The starting design was a 68-residue minibinder that lay with its first helix against a largely helical surface of malate dehydrogenase from Pseudoduganella aquatica. All structures and all changes in binding described here were predictions, not measurements.

Target sequence: MDTPPLPASGQGNVEHLDFLRNLLLNFHQFAMQLRHRHGQRDPVTIEDEYDVQDLLHALLRLKFTDIRPEEYVPSYASKCSRTDFYLPALKTFIEVKKTRDTLRTKELSDQLIIDITRYRAHPGCSRLICFVYDPDGLIQNPAGIESDLNSDSDGFEVLVVIQPQR

Starting design: WTTIDDGSLSFLAQFAAAQPAIAVFIQRSRKRRKQRKLRKKGKKNDKDDDDDGDDIDIIRIIRIIIRS

A model of the two together, with the target as the first chain:
Amino acid sequence: MDTPPLPASGQGNVEHLDFLRNLLLNFHQFAMQLRHRHGQRDPVTIEDEYDVQDLLHALLRLKFTDIRPEEYVPSYASKCSRTDFYLPALKTFIEVKKTRDTLRTKELSDQLIIDITRYRAHPGCSRLICFVYDPDGLIQNPAGIESDLNSDSDGFEVLVVIQPQR
Amino acid sequence: WTTIDDGSLSFLAQFAAAQPAIAVFIQRSRKRRKQRKLRKKGKKNDKDDDDDGDDIDIIRIIRIIIRS
């Protein structure tokens, strides 16, 4: 009963998933440190979704050696290839969004539902993490959205992380 | 705000050491995206192989973190 199945347990996967959760939960703090790096002359501000992807990619490299940008092709107009990371060690896809004036609570929720449906149909996907960076607080009730969309059933887990939260 | 995990002190130190390189990486990525947009608007150029530049910048970040 307490025979440790350490040889086959994949203990690195649990530690890697915990690292990823902590990274996402603290992402805004890292972004704020970049903003105040050079004072008023040359701050680095996370302004759009591509900046979120770049910072996330750099942070992932602290722990993961195999990071694959996966092109997702159900819609060529979506530019999904720039927003998707695949972490083979965790069989996990990461979708990144940044809120803006035209992507608030309703638009975000609609996009998340579409993404969840698309990734659920993907045969190689065991987990989808949807990271939503909301530095301006444009999302009403982010914990409610997370609770409504998070799920773990039939070998497919959805984890929505909206940060920062109040 | 509640969570930097105390077990993540090594991660915070690694970020602090890598922060200048990460800032440069983001700025270069912005410049490359802006230059690709200008090239597509003004002309088509078949020798546009800047994918190696992004990989090199990320590798530099990793090397700084590992060595520090």

The binder's Phe11, Leu12 and Phe15 met a hydrophobic patch around the target's Phe30. Further along, its Ile22, Phe25 and Ile26 rested on the target helix bearing Asp54 and Ala58, and its Arg30 and Arg33 paired with target aspartates. Every replacement below was made in the binder, and each mutant was built on and compared with the running best.

The first mutant was A23I+I59L. Ala23 had only grazed target Leu34 and Val44, and Ile59, on the second helix, had no lasting partner. Predicted binding was stronger, and this became the running best. In a shifted pose, Ile23 pressed against both of those target residues and Leu59 reached target His57. The larger side chain at 23 probably filled spare hydrophobic space, though either replacement could have been responsible.

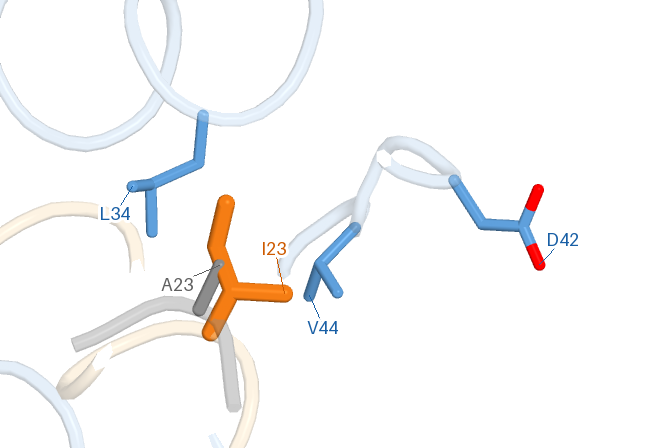
A23I beside target Leu34, Asp42 and Val44, with the old side chain in gray, the new one in orange and target residues in blue. The close-ups each come from a single predicted structure, whose polar contacts are dashed; some don't hold up in repeat predictions, and the text doesn't count them.

F11R+I22M+R30I+L59Y changed Phe11, which lay among target Phe19, Phe30, Leu59 and Leu62; Ile22, on target Ala58; Arg30, bonded to target Asp51 and the Thr45 backbone; and Leu59, on target His57. Predicted affinity was far lower, and the mutant could not be placed reliably. Putting a charge in the hydrophobic patch and removing one from beside an aspartate were both plausible causes.

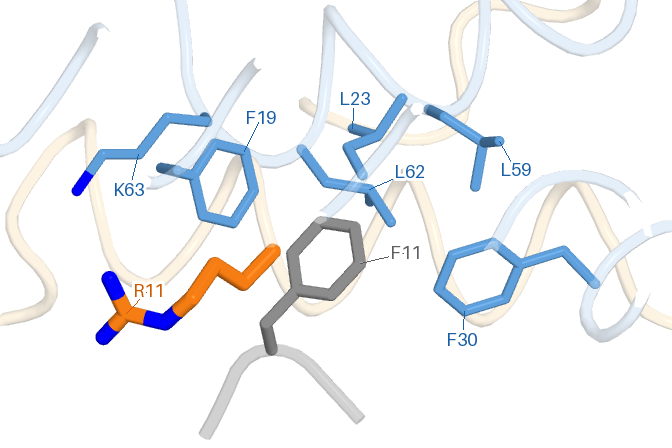
F11R overlaid on the earlier pose, with target Phe19, Phe30, Leu59 and Leu62.

In F25P+R33M, the outgoing Phe25 had rested on target Asp54, while Arg33 had lain along target Tyr50 and formed salt bridges with Asp51 and Asp54. The pair was predicted to weaken binding greatly, leaving no trustworthy model of the complex. Proline tends to break a helix, and methionine cannot form salt bridges.

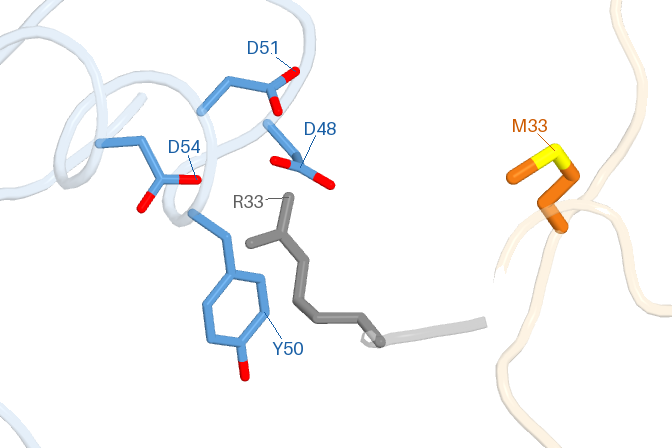
R33M superimposed on the earlier pose, near target Tyr50, Asp51 and Asp54.

Q19M+F25Y+S29R+I66A involved Gln19, against target Leu34; Phe25 and Ser29, which respectively touched and hydrogen-bonded to target Asp54; and Ile66, against target Leu62. The set was predicted to boost binding, and all four were carried forward. Met19 added target His38, Tyr25 hydrogen-bonded to His57, Arg29 made a salt bridge with Asp54, and Ala66 still met Leu62. Adding polar bonds while keeping much of the packing may explain the gain.

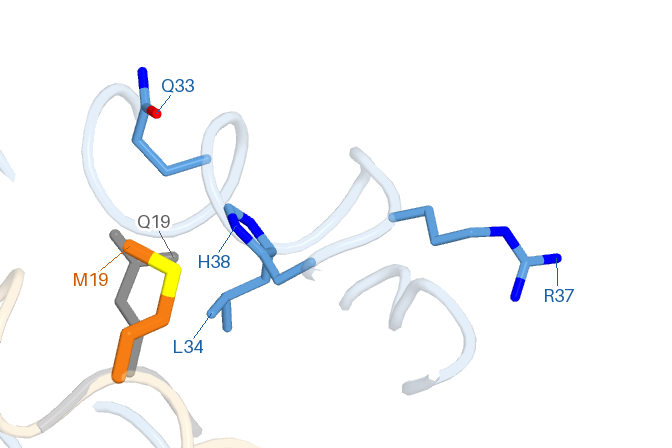
Q19M among target Gln33, Leu34, Arg37 and His38.

I26A+R30A shortened Ile26, which touched target Leu55, and Arg30, the partner of target Asp51 and Thr45. Predicted affinity was lower. Ala26 still reached Leu55, but Ala30 made neither of the arginine's bonds, and the binder moved so that its Phe11 and Phe15 left target Phe30. The trimmed side chains may have helped hold the whole helix in position.

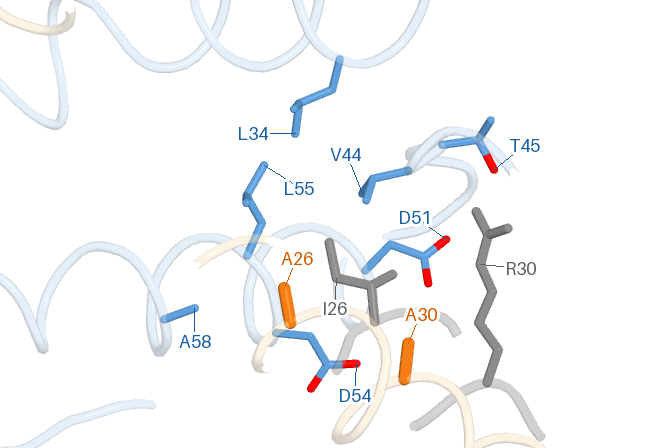
I26A and R30A with target Val44, Thr45, Asp51, Asp54 and Leu55.

R30K+R33W+L59W+I62W replaced the two arginines paired with target Asp51, along with Leu59, on target His57 and Arg61, and Ile62, on target Leu62. Predicted binding was much weaker. Lys30 kept the old bonds and added a salt bridge to target Glu47, and Trp59 kept its partners. Trp33, however, retained only the Tyr50 contact and a hydrogen bond to Asp54 on the target, and Trp62 lost touch. The missing charge at 33 was a likely contributor.

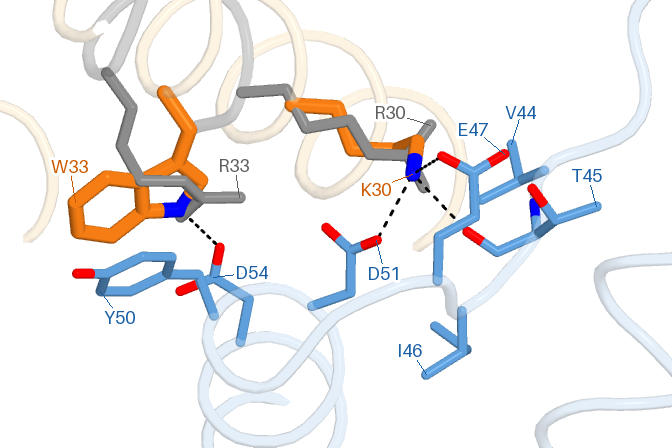
R30K and R33W facing target Thr45, Glu47, Tyr50, Asp51 and Asp54.

Next came Q14L+R33T+L59D+R63S. Gln14 had brushed target Leu62, Arg33 had bridged the two target aspartates, Leu59 had leaned on target His57 and Arg61, and Arg63 had hydrogen-bonded to target Thr65 and the Leu62 backbone. These were predicted to diminish binding severely, and no dependable pose emerged. Threonine is short and uncharged, so the loss of Arg33 was again a suspect.

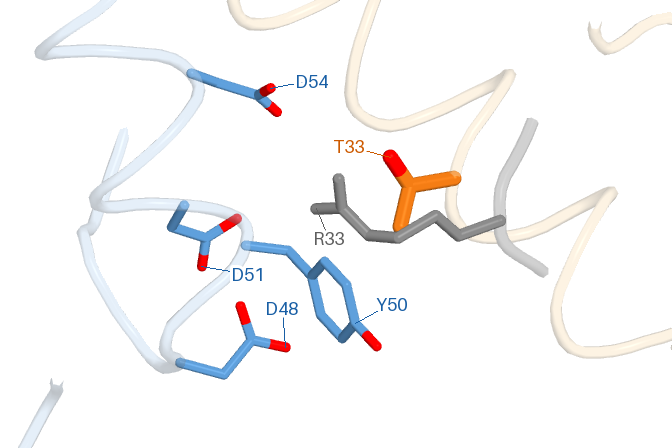
R33T near target Asp48, Tyr50, Asp51 and Asp54.

Q14N+R29K+R30Y+A66Q altered Gln14 and Ala66, both near target Leu62, and Arg29 and Arg30, salt-bridged to target Asp54 and Asp51 respectively. Predicted affinity was much lower, with the binder's placement uncertain. A bulky, neutral tyrosine probably suited the acidic site at 30 poorly, although its effect was not isolated.

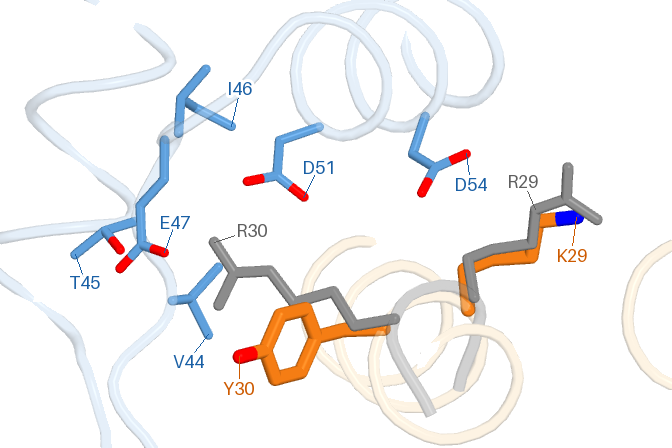
R30Y and R29K beside target Thr45, Glu47, Asp51 and Asp54.

F11V+F15L+L59F+A66L exchanged Phe11, on target Phe19, Phe30 and Leu62, and Phe15, on target Phe30, Gln33 and Leu59. It also enlarged Leu59, by target His57 and Arg61, and Ala66, by target Leu62. Predicted binding came out far weaker. Val11 reached only target Phe19, Leu15 traded target Gln33 for Leu62, and the other two kept their partners. Shrinking both phenylalanines at once probably left the hydrophobic patch underfilled.

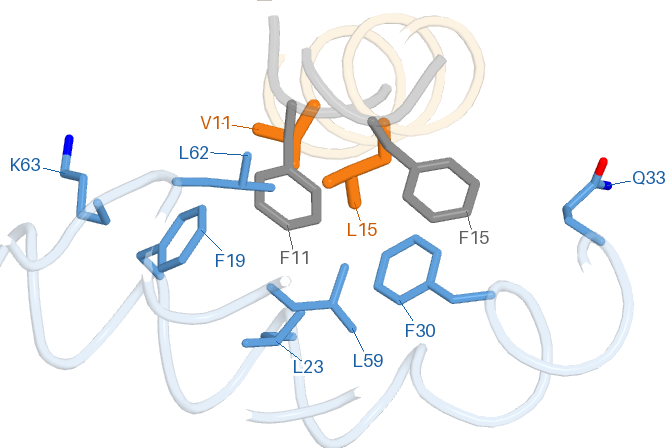
F15L and F11V against target Phe19, Phe30, Gln33, Leu59 and Leu62.

In L12F+R63H, Leu12 had touched target Phe30, and Arg63 had bonded to target Thr65 and the Leu62 backbone. Predicted affinity was essentially unchanged, so the running best stood. Phe12 met the same target ring, while His63 lay against target Thr65 and bonded to the Arg61 backbone. Each seemed to supply roughly what it displaced.

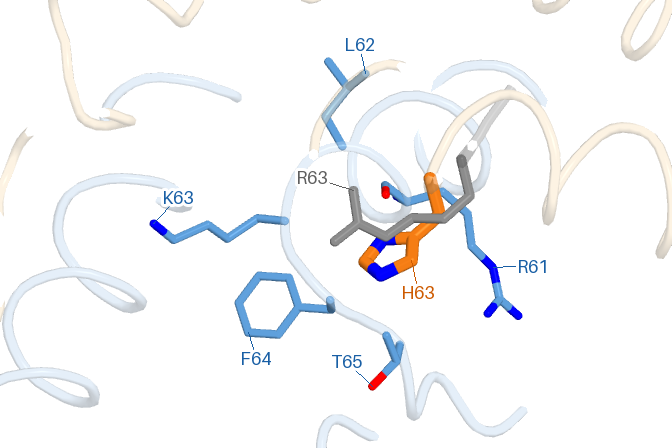
R63H alongside target Arg61, Leu62 and Thr65.

Q14M+Y25V replaced Gln14, at the fringe of target Leu62, and Tyr25, which lay on target Asp54 and bonded to His57. This mutant was predicted to weaken binding. Met14 remained marginal, and Val25 held no contact. Valine was presumably too short to reach the target helix, and it has no hydroxyl to offer the histidine.

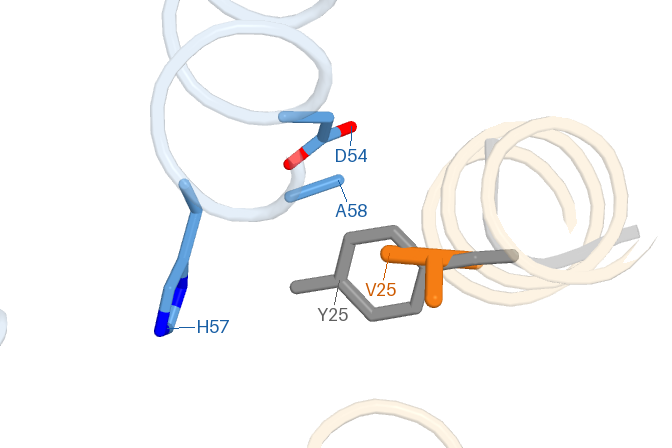
Y25V opposite target Asp54, His57 and Ala58.

L9T+F11L+I62V+R63H combined Leu9, which had no regular partner, with Phe11 in the hydrophobic patch, Ile62 on target Leu62, and Arg63 by target Leu62 and Thr65. Predicted binding stayed about level, and the set was not kept. Leu11 touched target Phe19, Asn22, Leu23 and Phe30, Val62 and His63 both lay against target Arg61, and Thr9 stayed clear. Position 11 apparently needed hydrophobic reach more than an aromatic ring.

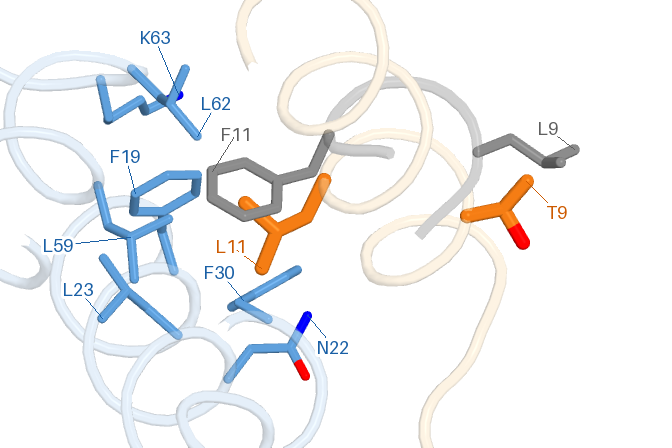
F11L and L9T with target Phe19, Asn22, Leu23 and Phe30.

A18K+R29K put lysines in place of Ala18, just within reach of target Leu62, and Arg29, salt-bridged to target Asp54. There was little change in predicted affinity, and neither was retained. Lys18 settled against Leu62, while Lys29 touched Asp54 without the salt bridge. Either that bridge was worth little or the new packing offset its loss.

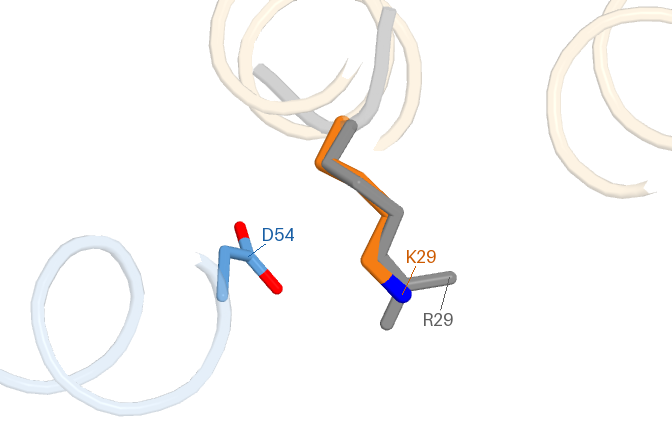
R29K next to target Asp54.

S8V+L12F+D54I+I56E changed Leu12, on target Phe30, and three binder residues without stable target contacts: Ser8, Asp54 and Ile56. The combination was predicted to strengthen binding and became the running best. Val8 met target Asn22, Phe12 spanned target Asn26 and Phe30, and Glu56 formed a salt bridge with target Arg61, while Ile54 stayed off the interface. The gain probably came from extending the contact surface at its edges. L12F had brought no net gain in its earlier pairing, so it may not have been the driver.

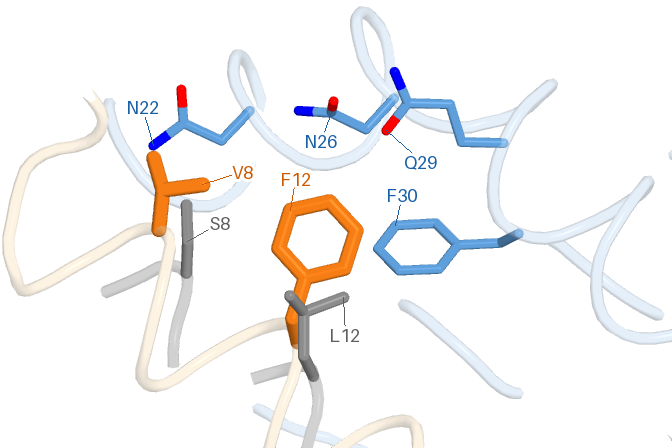
L12F and S8V near target Asn22, Asn26 and Phe30.

F15I+M19L+R33G+L59V replaced Phe15, on target Phe30, Gln33, Leu34 and Leu59; Met19, on target Gln33 and Leu34; Arg33, at the target aspartates; and Leu59, on target His57 and Arg61. Predicted binding was far weaker, and no convincing pose was found. Glycine removed two salt bridges and favors helices poorly, while isoleucine probably covered less of the patch than phenylalanine.

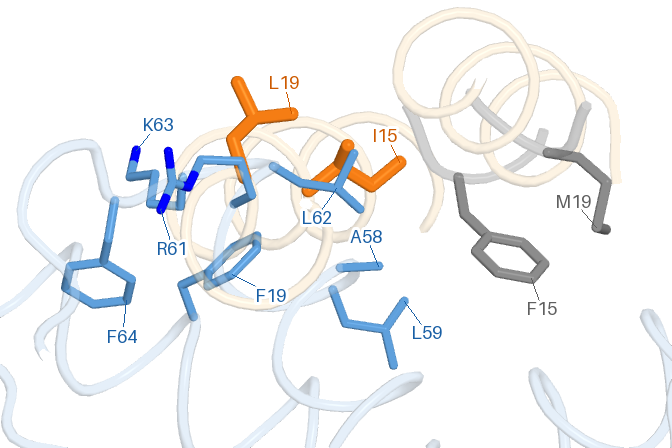
F15I and M19L laid over the earlier pose, with target Phe19, Ala58, Leu59 and Leu62.

R29H+E56D altered two salt bridges, from Arg29 to target Asp54 and from Glu56 to target Arg61. The pair was predicted to diminish binding sharply. His29 still touched and hydrogen-bonded to Asp54, but the shorter Asp56 lost its partner. Losing both bridges likely mattered, yet the contacts did not fully explain so large a drop, since R29K had given up one harmlessly and earlier designs lacked the other.

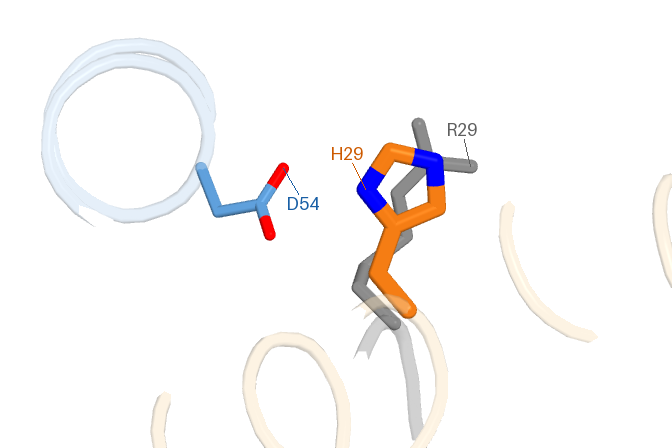
R29H beside target Asp54.

F11N+I23V+R30T+R33L involved Phe11 in the hydrophobic patch, Ile23 on target Leu34, and the two arginines that shared target Asp51. Predicted affinity was greatly lower. Asn11 touched only target Phe19, Val23 moved to target Arg37, Thr30 scarcely reached the aspartates, and Leu33 made no lasting contact. The hydrophobic and charged parts of the interface had both been eroded, and either could account for the result.

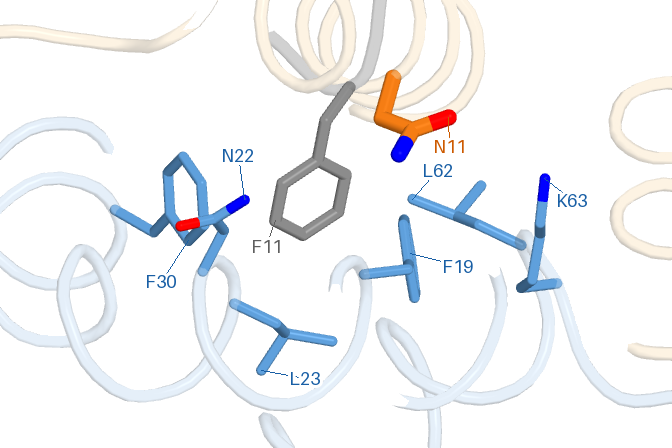
F11N among target Phe19, Leu23, Phe30 and Leu62.

F12L+Y25W+R30Q+R63L replaced Phe12, on target Asn26 and Phe30; Tyr25, on target Asp54 and His57; Arg30, bonded to target Thr45 and Asp51; and Arg63, along the target stretch from Arg61 to Thr65. Predicted binding was weaker. Leu12 lost target Asn26, Trp25 touched His57 without bonding to it, and Leu63 kept only Arg61. Gln30 hydrogen-bonded to both of the arginine's partners but could form no salt bridge. Several modest losses probably added up.

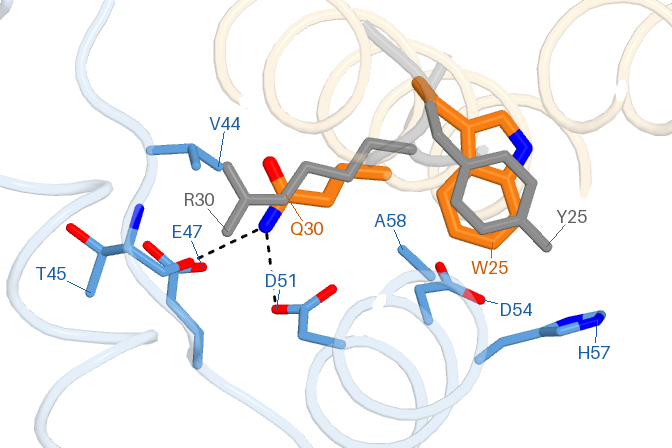
R30Q and Y25W with target Thr45, Asp51, Asp54 and His57.

The best design overall was the one completed by S8V+L12F+D54I+I56E, which also carried A23I+I59L and Q19M+F25Y+S29R+I66A. Its predicted binding was far stronger than that of the starting design, and its interface was modelled with confidence.

Final design: WTTIDDGVLSFFAQFAAAMPAIIVYIQRRRKRRKQRKLRKKGKKNDKDDDDDGIDEDILRIIRIIARS

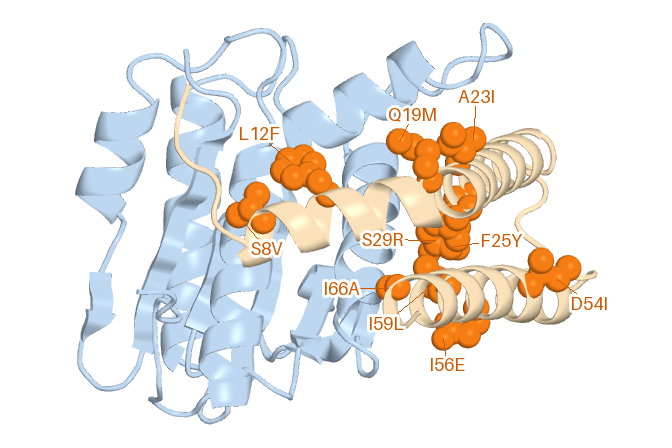
The whole final complex, with the target in pale blue, the binder in pale orange and side chains that differ from the start as orange spheres.

Because replacements always came in groups, the preferences at single positions remained inferences. The predictions favored a long helix joining two chemically different sites. At the target's hydrophobic patch of Phe19, Leu23, Phe30, Leu34, Leu59 and Leu62, they favored large nonpolar side chains on the binder: phenylalanine at 15, and phenylalanine or leucine at 11 and 12, with Met19, Ile23 and Ile26 continuing the packing along the helix. At target Asp51 and Asp54, they favored arginine at binder positions 30 and 33. Every mutant that replaced either had lower predicted affinity, including one with lysine at 30.

Around these sites, the favored binder had Tyr25 bonding to target His57, Arg29 (or possibly lysine) against target Asp54, and a second helix resting on target His57, Arg61 and Leu62, with a glutamate at 56 long enough to reach the arginine. The predictions argued against small or polar residues at 11, smaller ones at 15, short side chains at 25, uncharged ones at 30 and 33, and proline or glycine within the binding helix.